The target is a bacterial addiction module toxin of the HicA family.

Target sequence: MHKLKPLKPEKIVGALKKLGFTLVRQSGSHAVYRHSDGRWTTVSIHKGKDVSKGVLRKILKDVGLNMEGFKKYL

Starting nanobody, numbered sequentially along the chain: QVQLQESGGGLVQAGGSLRLTCALSERISSLFGVGWFRQPPGKEREFVASLRVRDDSTHYTDSVKGRFTISRDNAENTLYLQMNSLKTEDTAVYYCAARRLDENLGEGYHGYWGQGTQVTVSS

Predicted complex (target, then binder):
Amino acid sequence: MHKLKPLKPEKIVGALKKLGFTLVRQSGSHAVYRHSDGRWTTVSIHKGKDVSKGVLRKILKDVGLNMEGFKKYL
Amino acid sequence: QVQLQESGGGLVQAGGSLRLTCALSERISSLFGVGWFRQPPGKEREFVASLRVRDDSTHYTDSVKGRFTISRDNAENTLYLQMNSLKTEDTAVYYCAARRLDENLGEGYHGYWGQGTQVTVSS
């Protein structure tokens, strides 16, 4: 029984950096993060807003993690 | 296990084109991702291009954008790298790669690599 919680963009970015992803492009509110193994994802940064559960699920799919694995880096 | 075999490398003049081909031992649609990497002389292997199987989206390293195109042919079970406007800096051994998720880890991936094909760009 695992519960998804909304997260601020900076928490997601922090976890991505711990996983080895680095910022490779930013255009407005959209930042592209890439791992040296070829994985990448886009994080939308909207001031004062949590990342929606749907967007979080997309990010996890992009990087090949489930929520349990991702939580280890929060 | 996923087996990968690259072909199409060779010697080409700067400004020329090559098309690399990668034959895979299993269907690309069953993988998490596929991509191309290269190892320039005396350097570590580096990322070139990747294709995310879920949605066919692509991502390229900056130095090859607009010149290289990754694509696939599901009927032929083949991954391609079209390389245009080649530069001497593109000289490297090129590797095809595939990635599958490990259901037991919840993080990470298992990568599979081809043997590599030499691309040499002369000035």

All structures and binding outcomes here come from computed models of the complex, not from measurement.

The first mutant combines R99L and Y109M in CDR3, and the calculation strongly favors it. The binder's R99 has no steady partner, whereas leucine lies against the target's D37 and R39. Position 109 shifts from the target's D37 to R39. Nonpolar side chains plausibly suit the hydrocarbon stem of that arginine, and removing R99 takes away a nearby positive charge. The pair becomes the incumbent, with the credit shared.

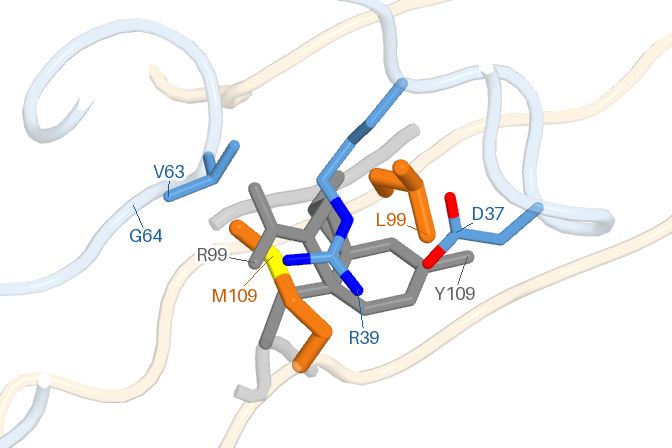
R99L and Y109M near target D37, R39, V63 and G64, with old side chains in gray, new ones in orange and target residues in blue. In every panel, a dashed line is a polar contact in that particular model; only those that persist from model to model count as bonds in the text.

With L51F and R52Y in CDR2 and L99V in CDR3, the nanobody is much less likely to bind, by the model. No reliable complex emerges. In the incumbent, R52 forms a salt bridge with the target's D62, rests against its W40 and hydrogen-bonds to the W40 backbone. Tyrosine cannot supply the charge, which is a likely cause, although the shorter side chain at 99 or the bulkier one at 51 may contribute.

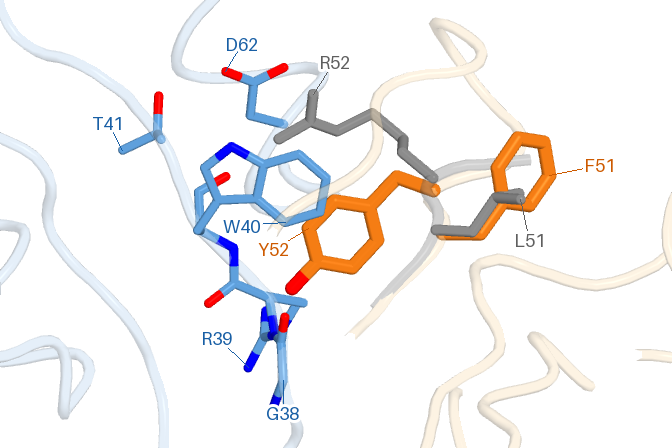
R52Y and L51F laid onto the earlier design's pose, near target W40 and D62.

The mutant carrying S50F and L51D in CDR2 and L105M in CDR3 is disfavored by the calculation. The binder's S50 hydrogen-bonds to the backbone of target G38, while phenylalanine only leans on G38 and W40. Position 51 stays out of contact, position 105 loses the target's N66, and the binder's D55 ends up near the like-charged target D62. Any of these changes could carry a cost.

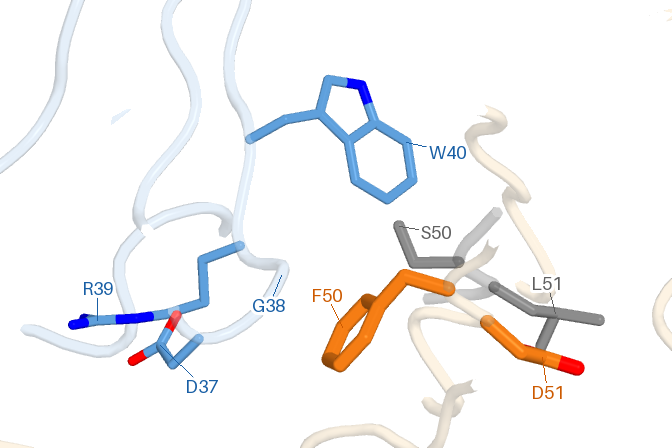
S50F and L51D beside target D37, G38, R39 and W40.

T58W, in CDR2, leaves the predicted likelihood of binding about the same. Threonine only grazes the target's W40, and tryptophan does no more. A larger side chain seems to add little at the edge of the interface, and the incumbent stays.

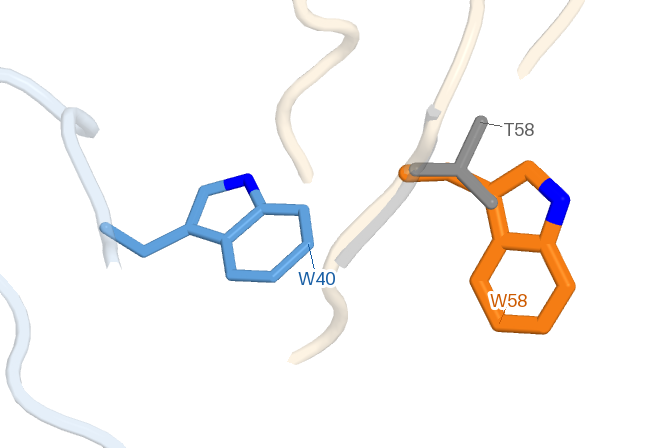
T58W next to target W40.

Next, T58E is combined with the reversions L99R and M109Y, and the calculation strongly disfavors the result. Glutamate at 58 remains marginal. R99 hydrogen-bonds to the backbone of target D37 in place of leucine's contact with D37 and R39, Y109 still touches R39, and the binder's E107 gains a hydrogen bond to target Y73. The new polar bonds do not compensate, which supports the value of L99 and M109 together, though T58E may share the blame.

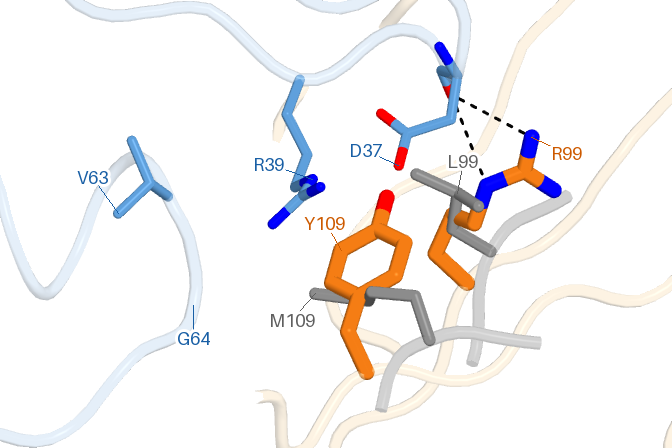
M109Y and L99R near target D37, R39, V63 and G64.

R52F with L99Q makes binding far less likely in the model. The nanobody finds no dependable placement. Phenylalanine cannot reproduce arginine's salt bridge to target D62 or its side-chain hydrogen bonding, and glutamine puts a polar group where leucine covered target D37 and R39. Their effects cannot be separated here.

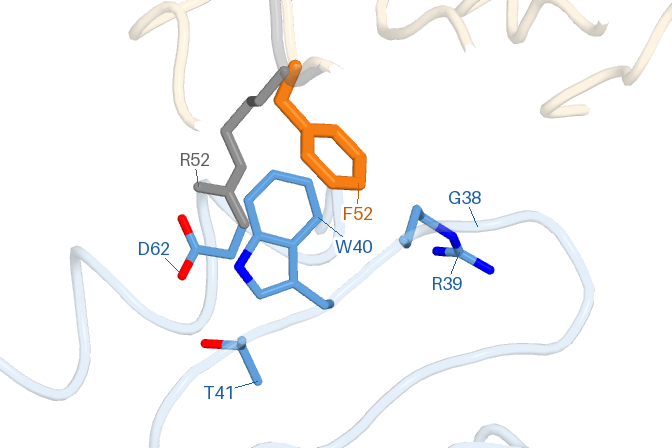
R52F laid onto the earlier design's pose, near target W40 and D62.

The next mutant has G33Y in CDR1, S57D in CDR2 and G111I in CDR3, and the calculation favors it. Neither glycine had a steady contact. Y33 now reaches the target's R39, W40 and D62 and hydrogen-bonds to the backbones of W40 and D62, while I111 meets target D37. D57 sits against W40 as serine did. Filling unused space is a plausible source of the gain, and all three mutations enter the incumbent.

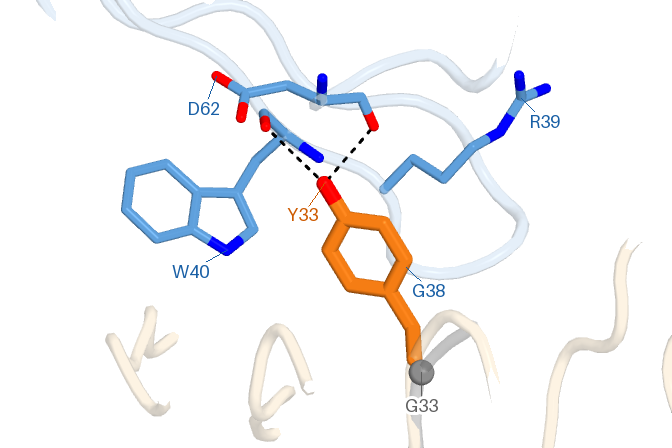
G33Y among target G38, R39, W40 and D62.

For H59W in CDR2, the calculation shows no clear preference. Histidine touches the target's R34 and W40 and hydrogen-bonds to R34. Tryptophan gives up R34 and spreads over V24, R25, V32 and W40, while the binder's Y33 loses its packing against W40. Gains and losses appear to cancel, so the incumbent is kept.

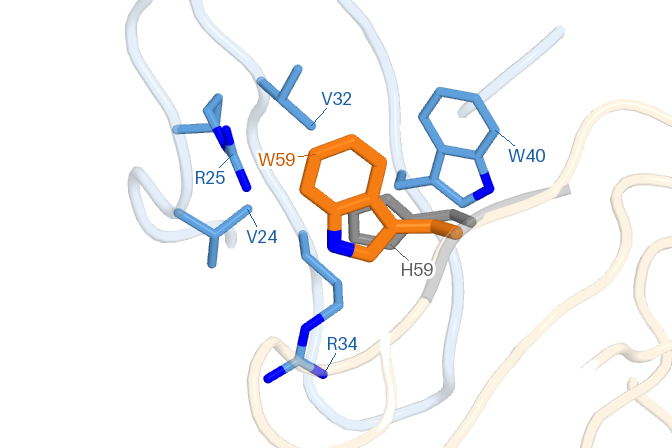
H59W with target V24, R25, V32, R34 and W40.

Pairing F32L in CDR1 with R52H is heavily disfavored by the calculation. The model cannot settle on a complex. The incumbent's F32 covers the target's R39, K61, V63 and G64, a span that leucine may not fill. Histidine is shorter than arginine and mostly uncharged, so it is a poor substitute in the salt bridge to target D62.

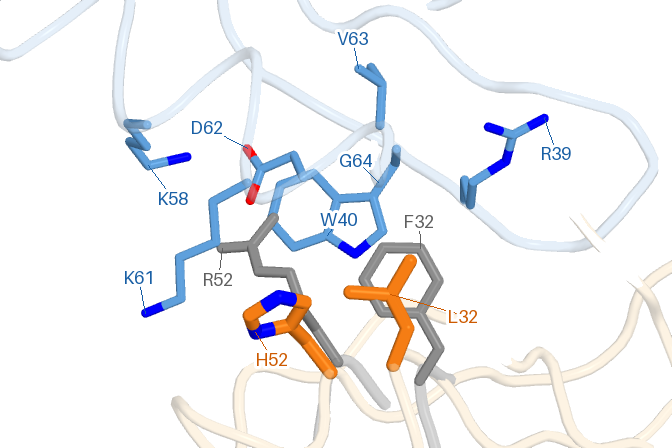
F32L and R52H near target R39, W40, K61, D62, V63 and G64.

H59L makes the nanobody more likely to bind, by the model. Leucine loses the hydrogen bond to target R34, but keeps contact with R34 and W40 and adds V32. The backbone of the binder's Y60 also gains a hydrogen bond to target R25. This patch of the target's strands seems to suit a medium-sized nonpolar side chain, which reaches V32 without abandoning R34 as tryptophan did. This mutant is the new incumbent.

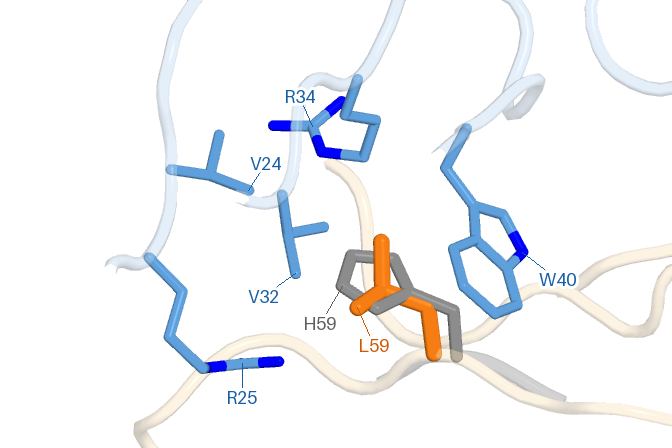
H59L with target V24, R25, V32, R34 and W40.

R52I on its own is strongly disfavored by the calculation. No credible pose remains, so losing this arginine is enough to undo the predicted complex. Its salt bridge to target D62 and its hydrogen bond to the W40 backbone apparently outweigh any repulsion from the target's nearby K58, and isoleucine can form neither.

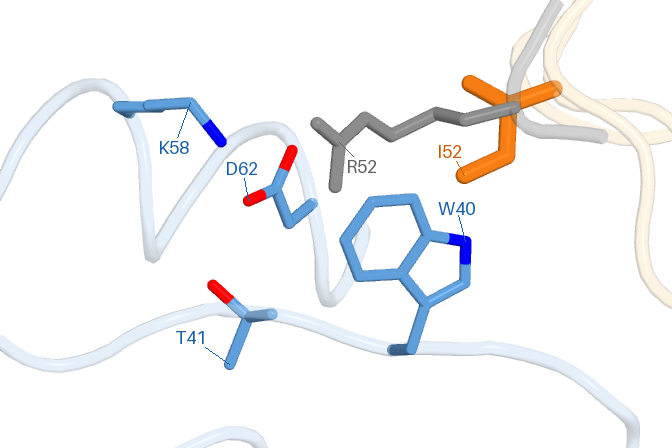
R52I laid onto the earlier design's pose, near target W40, T41, K58 and D62.

Combining Y33F, S50I and the CDR3 mutation L101I leaves a mutant that the model finds far less likely to bind. Without a hydroxyl, F33 loses the hydrogen bonds to the target's W40 and D62 backbones and moves toward D37 and G38. I50 touches G38 and W40 but lacks serine's bond to G38, and I101 only brushes the G64 that leucine rested on. The binder's F32, F47 and L99 each lose a partner too, suggesting that the disturbance spreads.

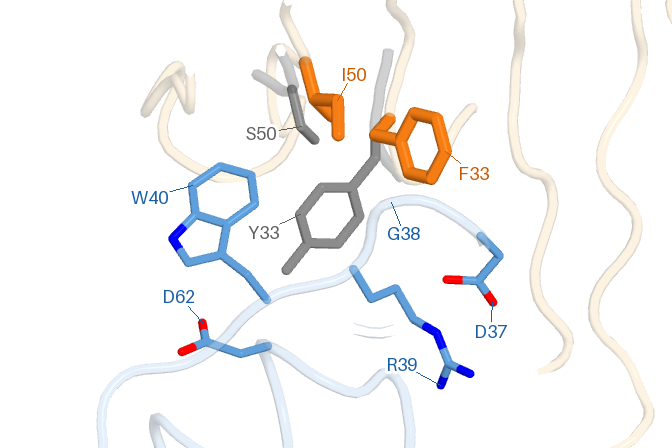
Y33F and S50I near target D37, G38, R39, W40 and D62.

F32V together with S50Y is also strongly disfavored by the calculation. The complex is too uncertain for its contacts to be read. Valine is probably too short to replace the ring over target R39, V63 and G64, while tyrosine adds bulk where serine fitted against the target's G38.

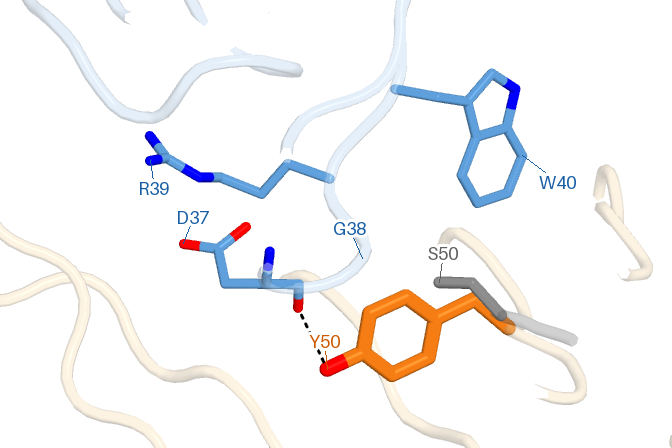
S50Y beside target D37, G38, R39 and W40.

Y33H lowers the modelled likelihood of binding. Histidine keeps contact with the target's R39, but hydrogen-bonds to the backbone of G38 instead of those of W40 and D62. The binder's F32 picks up target D62 without making up the loss. Tyrosine's advantage seems to lie in its reach as well as its ability to hydrogen-bond.

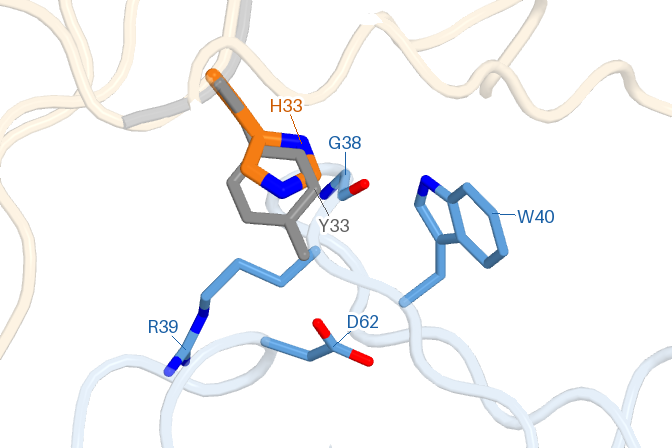
Y33H among target G38, R39, W40 and D62.

With Y33E and I111F, binding becomes much less likely, by the model. No trustworthy pose is found. Glutamate removes the ring that lay against target R39 and W40 and could bring a negative charge near target D62. The larger F111 may also fit poorly beside target D37.

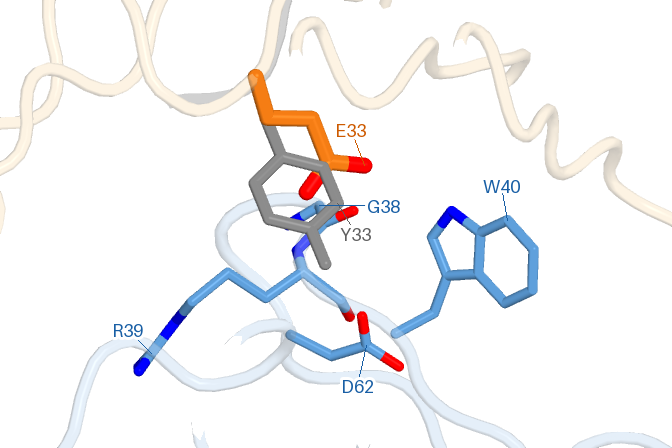
Y33E laid onto the earlier design's pose, near target G38, R39, W40 and D62.

R52Y returns, this time with M109F, and the calculation disfavors it by a wide margin. Again there is no convincing complex. Phenylalanine replaces a flexible methionine that touched target R39 and G64, but the loss of the binder's R52 could explain the result by itself, so little is learned about position 109.

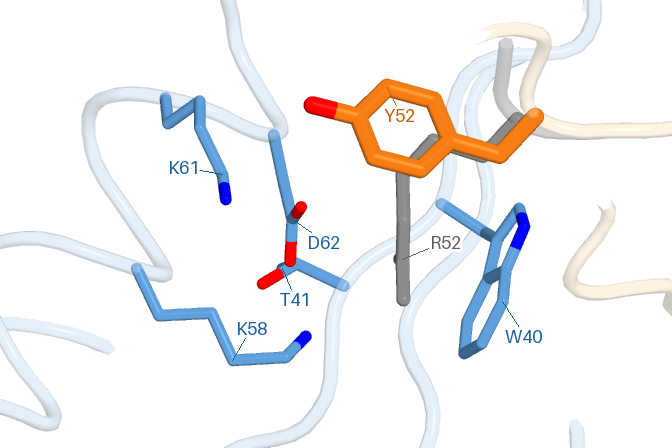
R52Y near target W40, T41, K58, K61 and D62.

S50Y alone is less likely to bind than the incumbent, by the model. Tyrosine touches target D37, G38 and W40, and trades serine's hydrogen bond to the G38 backbone for one to the D37 backbone. Broader contact does not help, perhaps because the space suits a small residue. The penalty is milder than with F32V included, which suggests that the binder's F32 matters too.

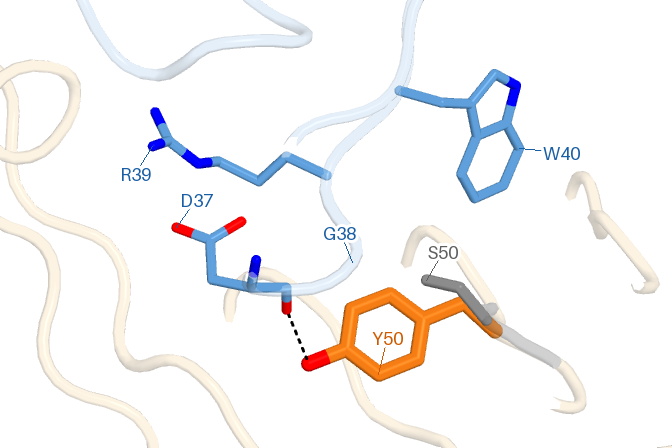
S50Y against target D37, G38, R39 and W40.

The mutant with F32P, D57Y and L59P is sharply disfavored by the calculation. P32 has no steady contact, and P59 keeps target W40 but loses V32 and R34. Y57 gains a hydrogen bond to target R25, while the binder's Y60 loses its own and Y33 no longer packs against W40. The prolines remove contact surface and may also distort the backbone, hiding any benefit from Y57.

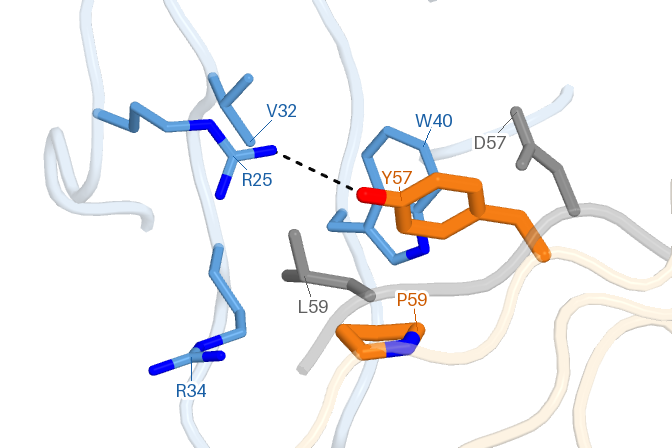
L59P and D57Y near target R25, V32, R34 and W40.

The reversion L59H, joined by R100K in CDR3, is less likely to bind according to the model. Histidine regains its hydrogen bond to target R34 but loses V32, and the bond from the binder's Y60 to target R25 disappears. Position 100 has no steady contact with either side chain. Position 59 is therefore the likelier cause, in agreement with the earlier gain from leucine.

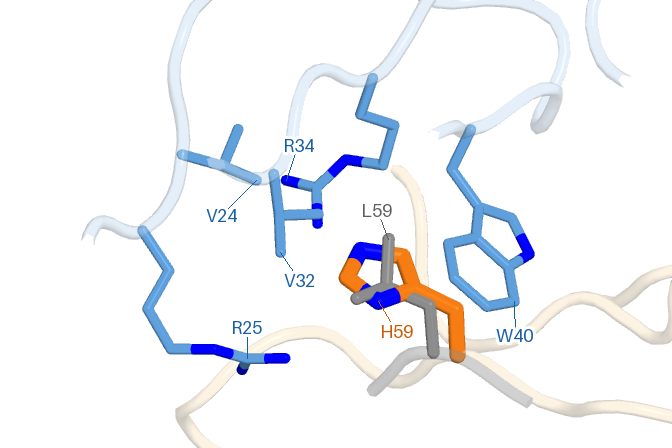
L59H with target V24, R25, V32, R34 and W40.

The best design overall is the last incumbent, which carries G33Y, S57D, H59L, R99L, Y109M and G111I. The calculation strongly favors it over the starting nanobody and predicts its interface with confidence.

Final sequence: QVQLQESGGGLVQAGGSLRLTCALSERISSLFYVGWFRQPPGKEREFVASLRVRDDDTLYTDSVKGRFTISRDNAENTLYLQMNSLKTEDTAVYYCAALRLDENLGEGMHIYWGQGTQVTVSS

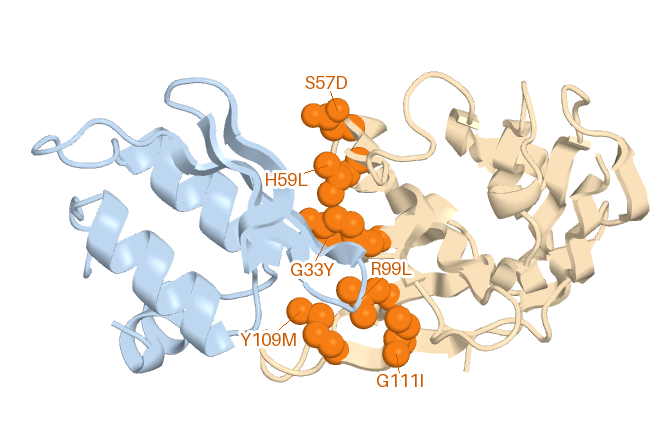
The whole final complex, with the target in pale blue, the binder in pale orange and side chains that differ from the start as orange spheres.

Against this target, the predictions favor a binder that covers the stretch from D37 to W40 and engages the helix bearing D62. They call most clearly for arginine at binder position 52, pairing with target D62 and hydrogen-bonding to the W40 backbone. They prefer tyrosine at 33, long enough to reach the target's W40 and D62 backbones, and a small serine at 50 to bond with the G38 backbone. The binder's R54 also pairs with target D62, and its framework D62 with target R25, though neither was varied.

Around these polar anchors, the predictions favor nonpolar side chains: phenylalanine at 32 over target R39, V63 and G64, and leucine at 59 against target V32, R34 and W40. L99, M109 and I111 cover the region around target D37 and R39, although each was favored only in combination. Extra bulk at 58 brings no predicted gain. The changes to avoid, by the model, are replacing R52, enlarging S50, shrinking F32, removing the hydroxyl or reach of Y33, and giving up well-fitted nonpolar contact just to add a hydrogen bond.